Antibody Fv substitutions against a Streptomyces HicA family toxin

The binder covered a surface made up of a helix, adjoining strands and several loops, with hydrophobic side chains lying among charged ones. The target was a Streptomyces HicA family toxin from a type II toxin-antitoxin system, possibly a single domain of it. All structures and effects on binding were computed rather than measured, and may be mistaken.

Target sequence: MVGRELKPSEHPKKDVRHVLEKWASQGWVVRKEGHWGKLYCPCEGLCTAIPIAGSPQNEGAHARKVDRLASRCPLPPDAPNRSLTGRARD

Starting Fv: VH: EVQLVESGGGLVQPGGSLRLSCATSGFTISESSLSWVRQPPGKALEWLGFILNEQVGDTTEYSASVKGRFSISRDNSQSILYLQMNTLRAEDSATYYCARGFNLRMDFKYWGQGTSVTVSS VL: DIVMTQSPSSLAVSAGEKVTMSCKSSQSFSGYSYLNFYIAWYQQKPGQSPKLLIYWLTTRYSGVPDRFTGSGSGTDFTLTINGVQAEDLAVYYCKQNSDQPTFGGGTKLELK

Co-folded model of the target and the binder:
């Protein structure tokens, strides 16, 4: 059922690729599941898992929903300083 | 306290089979991603395969060197991870470790002490 | 598979010196904006199991002294020990953690 890891770049829709790249940079992992995939949090028990549509009716709305749901998950206590490698100056 | 203890290693003839066990404690085995890693004497570490969390369907993956010959399973009620090794070859001689990943990306923060497997006539 | 190449294969230094060892991947983790989550470093002392030192490229694991520093970008990654101590004698392995993890060949650290 759950398959290989998916790269954010494999998603056909730009807005979805962008949100997946954002959360992948925070340690989240996308795996193939169902029609396209699921975005899993970096928590030890995988406390947050978000279905990702391959062909959403509204890709912007889907991306905003994914972003909202992912932002509810606390980061692991030892999360890396992503700002140094991710150019988070902004 | 998290502990992993491998057992079941020994001497086996080429073409034979052996099942290794990894007894676990201090965490919920079904909520963890677990791997087997081996190290031939004096050589580098080699990842062999994993079994992922139950939440993601206990998905297994194997390295090309062992795919089709080795299989990984676990007994959640006994808290034991298994490595079934079939069609053993001399190049399978190594110390075998079980390792617990930090997350789905296999950052191995916990290791067992290893069990030795020797494949020879 | 992604091949991880470590250099040098061994080195000898005096206590207190700065040590740098290299790990190179056979291909970039292109298509990932989260490269720093793919690289880890392990320490293995003679007769012992490996121990995690660094994960997510730069994050020290619990209990690892701050003299150990991970860095790198692209295909080039570095472990630095700033002020080597006798207890640091070990083989050091890098590992990438994309689709299937692969380890480097190791760098053996010796004291003169």

Numbering is sequential along each chain, not by an antibody scheme. Binder residues are marked VH or VL, and unmarked residues belong to the target. Each candidate was built on the running best and compared with it.

The first candidate, VH K109R with VL F37K, was predicted to be tolerated, with no gain. VH Arg109 kept the lysine's salt bridge to Glu44 and added one to Asp78. VL Lys37 traded the phenylalanine's packing on Ser25, Gln26, Gly27 and Pro80 for a hydrogen bond to the Ser25 backbone. Gains and losses may have cancelled, and the starting design stayed the running best.

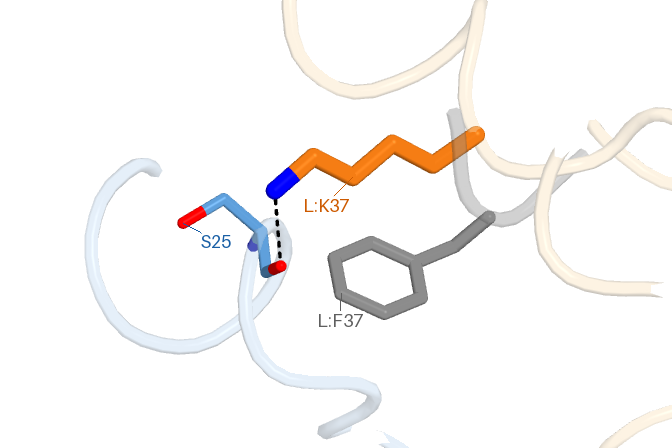
VL F37K near Ser25, with the old binder laid onto the new pose, the old side chain gray, the new one orange and the target blue. The close-ups each come from a single predicted structure, whose polar contacts are dashed; some don't hold up in repeat predictions, and the text doesn't count them.

For VH L52R with VL Y34H, the predicted effect was strongly negative. VH Leu52 had rested against Arg31, and VL Tyr34 against Pro8, Ala24 and Ser25. The candidate could not be placed reliably, so its contacts were unknown. An arginine facing Arg31 might be repelled, although the smaller histidine could also have contributed.

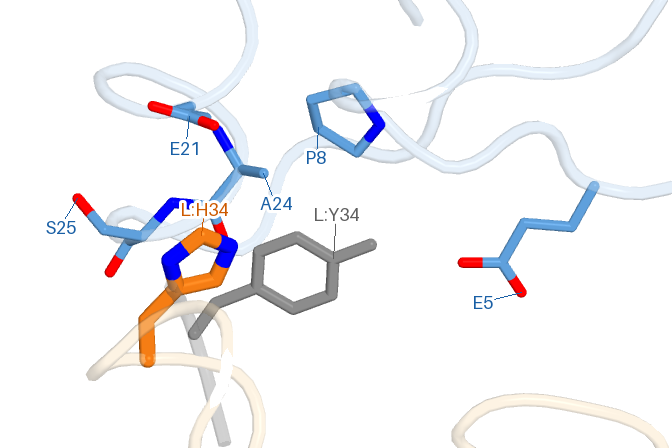
VL Y34H laid onto the earlier pose, near Pro8, Glu21, Ala24 and Ser25.

VH T59N with VL S33D was predicted to be damaging, and the binding geometry became uncertain. VH Thr59 had hydrogen-bonded to the Val2 backbone, while VL Ser33 had only grazed Glu21. Asparagine may not have reproduced that bond, or aspartate may have been repelled by Glu21.

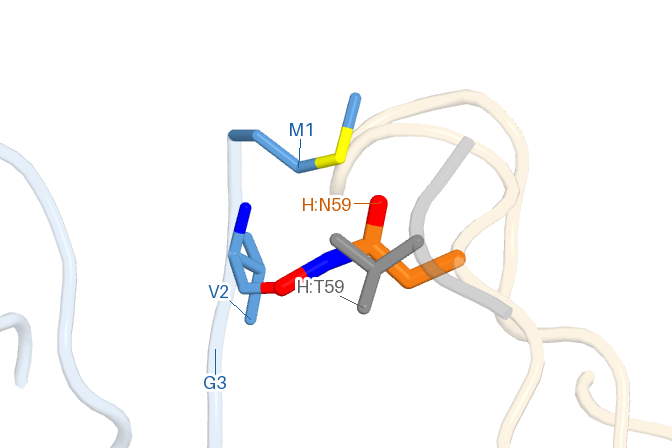
VH T59N beside Met1, Val2 and Gly3.

Pairing VH V56Y with VH L104G had a large negative predicted effect and left no dependable model of the complex. VH Val56 had packed against Val2 and Tyr40, and VH Leu104 against Val29, Tyr40 and Leu46. Enlarging one side chain and removing the other probably spoiled the fit to this hydrophobic patch.

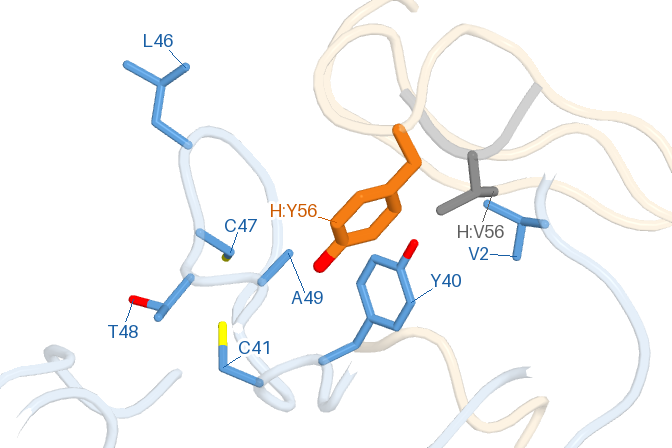
VH V56Y with Val2, Tyr40 and Leu46.

The predicted effect of VH Q55K with VH F102K was positive, and both were carried forward. VH Lys55 still lay against Leu46 but lacked the glutamine's hydrogen bond to its backbone. Where VH Phe102 had simply packed on Asp78, lysine formed a salt bridge with it and also touched Glu44. A positive charge plausibly suited these acidic loops, though neither substitution was tested alone.

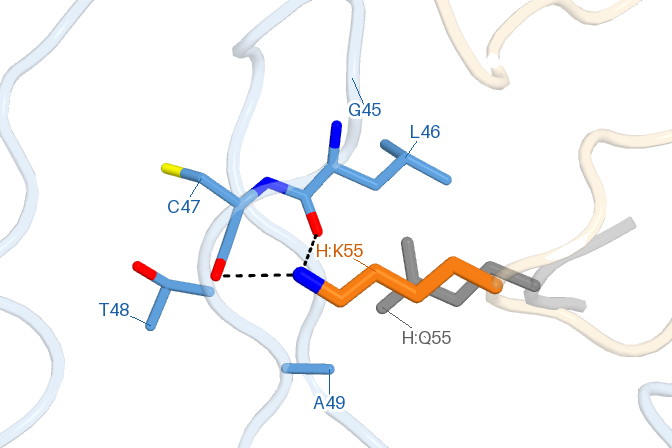
VH Q55K beside Gly45, Leu46 and Cys47.

VH K55L with VH V56A was predicted to be damaging. The original residues had covered Leu46 and the Val2 and Tyr40 pair, respectively, but the new contacts could not be established. Alanine may have been too short to fill the space occupied by valine.

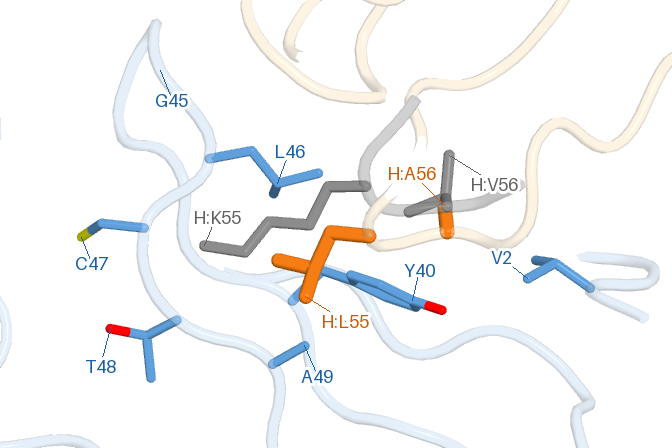
VH K55L and V56A near Val2, Tyr40 and Leu46.

With VH R100K and VL Y34L, the predicted effect was neutral, and neither was kept. VH Lys100 preserved the arginine's salt bridge to Glu44. VL Leu34 merely brushed Ala24, Ser25 and Asn81, whereas tyrosine had packed on Pro8, Ala24 and Ser25. New contacts elsewhere, including VH Asn103 with Leu46, may have compensated.

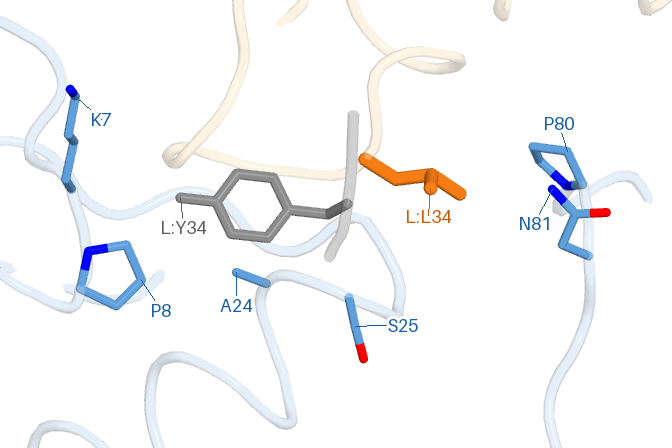
VL Y34L near Pro8, Ala24, Ser25 and Asn81.

The candidate carrying VH N53G and VH K55L was predicted to be tolerated, leaving the running best unchanged. VH Gly53 gave up the asparagine's contact with Leu46, while VH Leu55 packed there as lysine had. This suggested that V56A was the likelier problem in the earlier pairing with K55L.

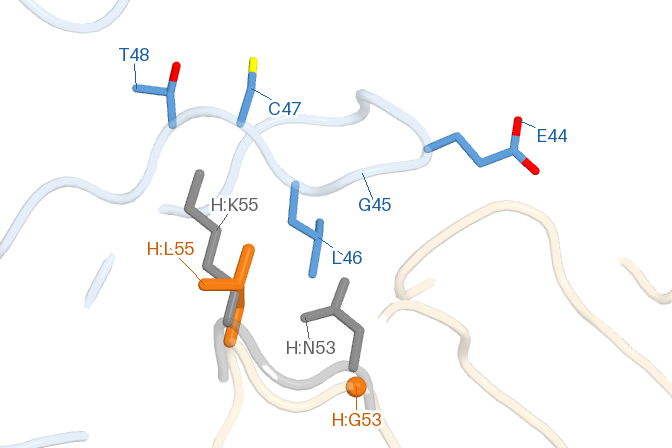
VH N53G and K55L near Gly45 and Leu46.

VH V56T with VH R105N was predicted to be severely damaging, with no trustworthy placement on the target. Threonine is about the size of valine but brings a hydroxyl to a position that had faced Val2 and Tyr40. VH Arg105 had formed a salt bridge with Glu5 and packed on Val29, roles that a short, neutral asparagine would struggle to fill. Either could have been responsible.

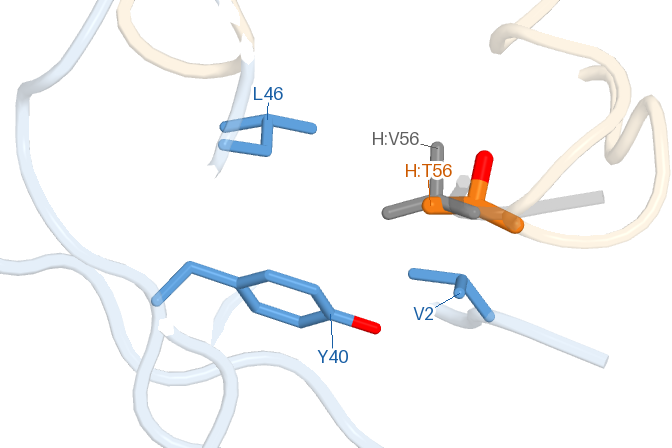
VH V56T with Val2, Tyr40 and Leu46.

VH G101A with VL Y32G had a positive predicted effect and became the running best. Neither position held a steady target contact before or after, so direct contacts did not explain the gain. The loops may have settled differently: VH Leu52 gained packing on Arg31 and VL Ser98 a backbone hydrogen bond to Lys7, while VL Tyr38 let go of Glu5.

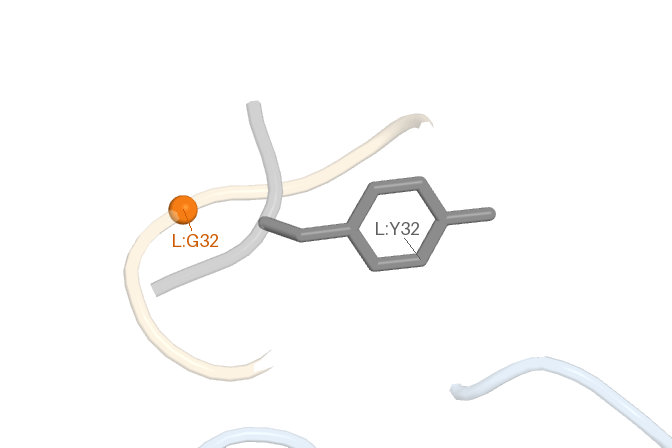
VL Y32G, with the old binder laid onto the new pose and no target residue close enough to be drawn.

The predicted effect of VL S33R with VL S98T was negative. VL Arg33 lost the serine's faint contact with Ser25, and VL Thr98 only skimmed Glu5 instead of bonding to Lys7. The salt bridge from VH Glu61 to Arg31 also disappeared. New hydrogen bonds to Glu5 from VL Tyr38 and VL Asp99 apparently did not make up for these losses.

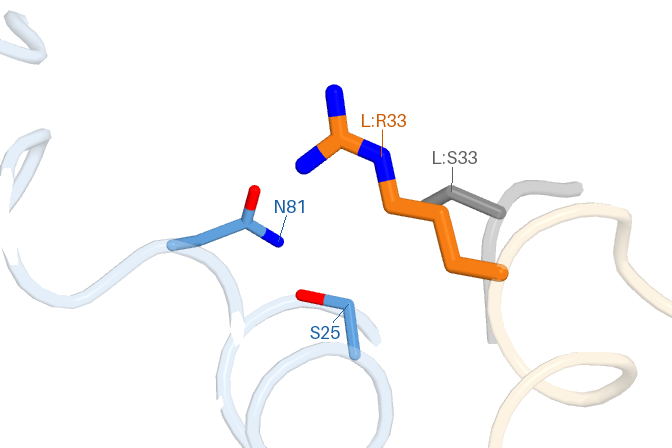
VL S33R near Ser25 and Asn81.

VH V56D with VL S98P was predicted to be highly damaging. VL Pro98 retained the backbone hydrogen bond to Lys7, but VH Asp56 hardly reached Tyr40 and Leu46, forfeiting valine's packing on Val2 and Tyr40. Nearby, VH Leu52 came away from Arg31 and VH Asn53 from Leu46. A carboxylate at the hydrophobic patch seemed the likelier cause.

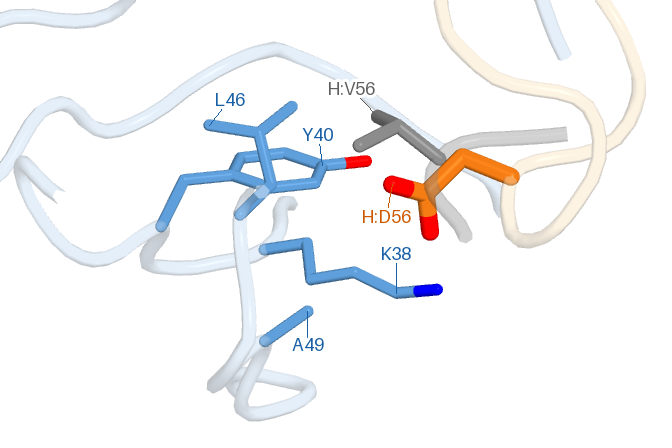
VH V56D near Lys38, Tyr40 and Leu46, with the old binder laid onto the new pose.

For VH R100Y with VL Y34Q, the predicted effect was negative. VH Tyr100 replaced the salt bridge to Glu44 with a hydrogen bond. VL Gln34 packed only on Ser25, where tyrosine had also covered Pro8, Glu21 and Ala24. Since lysine and leucine had been tolerated at these positions, the loss of positive charge or of hydrophobic character may have mattered.

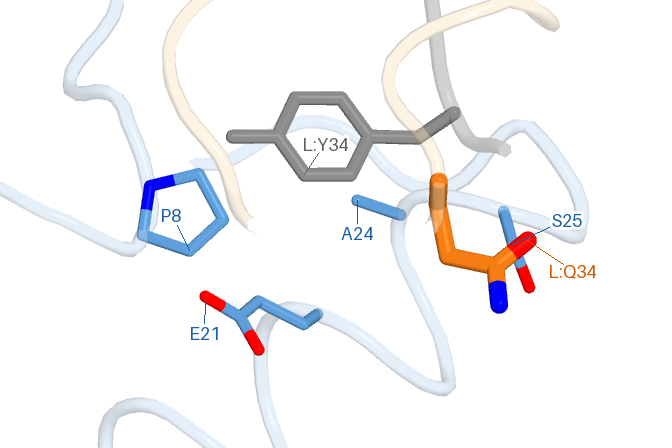
VL Y34Q near Pro8, Glu21, Ala24 and Ser25.

VH K55L with VH V56A, now made on the updated running best, had a strongly negative predicted effect, and the complex could not be modelled with confidence. In this background VH Lys55 had hydrogen-bonded to the Gly45 backbone, which a leucine side chain cannot do. That loss may have compounded the shortening of VH Val56 against Val2 and Tyr40.

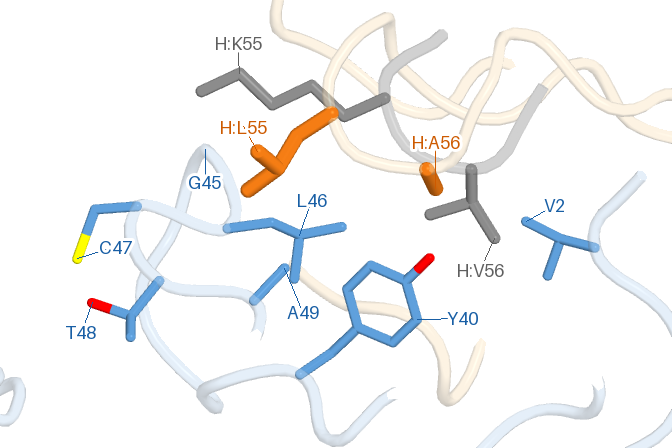
VH K55L and V56A near Val2, Tyr40, Gly45 and Leu46.

VH N103H with VL Y34E was predicted to be damaging. VH His103 kept the asparagine's packing and backbone hydrogen bond at Pro42, and extended to Cys43 and Pro76. VL Glu34 made only glancing contact with Pro8 and Ala24. Losing the ring's packing while bringing an acid near Glu21 probably outweighed any benefit from histidine.

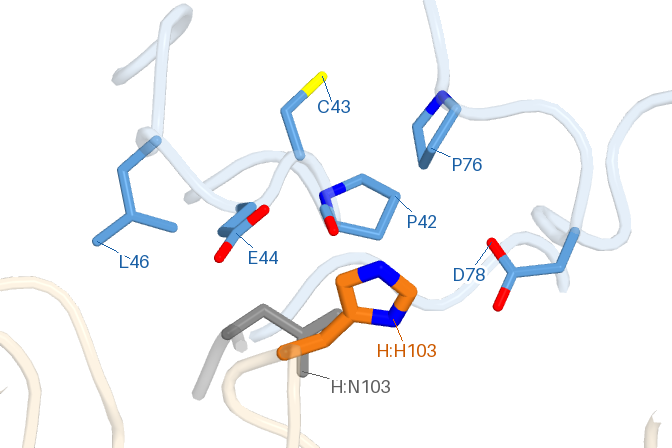
VH N103H with Pro42, Cys43 and Pro76.

VL G31Y with VL L35S was predicted to be advantageous, and both were kept. VL Gly31 had made no steady contact, whereas tyrosine lay against Glu21, Ala24 and Ser25 on the helix. VL position 35 stayed clear of the target throughout. VL Tyr34 gained contact with Lys22, although VL Phe37 left Ser25 and Pro80. The added ring was the most direct explanation, but an indirect contribution from serine remained possible.

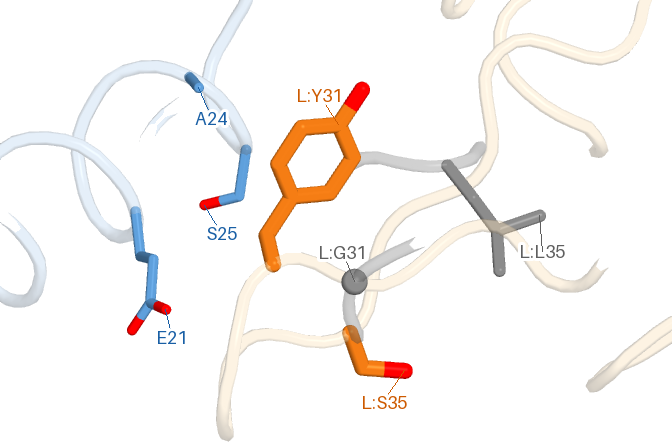
VL G31Y and L35S, with Glu21, Ala24 and Ser25.

This candidate was the best overall, carrying VH Q55K, G101A and F102K and VL G31Y, Y32G and L35S. Its predicted advantage over the start was large, and its interface was modelled with confidence.

Final Fv: VH: EVQLVESGGGLVQPGGSLRLSCATSGFTISESSLSWVRQPPGKALEWLGFILNEKVGDTTEYSASVKGRFSISRDNSQSILYLQMNTLRAEDSATYYCARAKNLRMDFKYWGQGTSVTVSS VL: DIVMTQSPSSLAVSAGEKVTMSCKSSQSFSYGSYSNFYIAWYQQKPGQSPKLLIYWLTTRYSGVPDRFTGSGSGTDFTLTINGVQAEDLAVYYCKQNSDQPTFGGGTKLELK

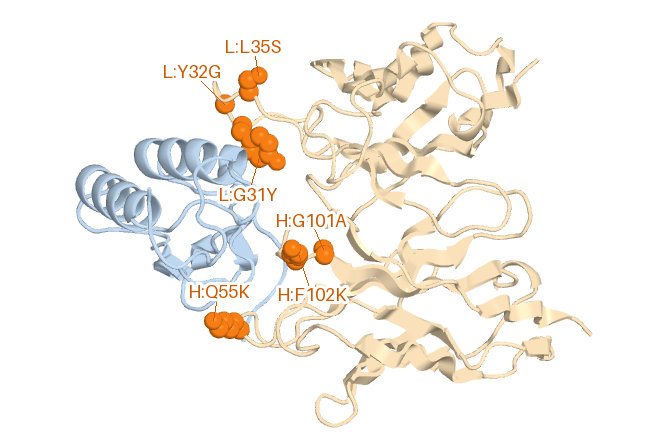
The whole final complex, with the target pale blue, the binder pale orange and side chains that differ from the start as orange spheres.

The predictions favored compact hydrophobic side chains over Val2, Val29, Tyr40 and Leu46, supplied by VH Val56 and VH Leu104. Every candidate that made VH position 56 larger, smaller, polar or charged fared worse, though each carried a second substitution. Toward the acidic loop residues they favored positive charge: arginine or lysine at VH 100 and lysine at VH 102 by Glu44, and arginine at VH 105 by Glu5. Along the helix from Glu21 to Ser25 they favored tyrosines at VL 31 and 34, with leucine tolerated at 34. Backbone hydrogen bonds from VH Thr59 to Val2, VH Asn103 to Pro42 and VL Ser98 to Lys7 completed the main contacts.

With the caution that all substitutions came in pairs, the predictions argued against a charge in the hydrophobic patch, an arginine facing Arg31, acids near Glu21, and polar replacements for VL Tyr34.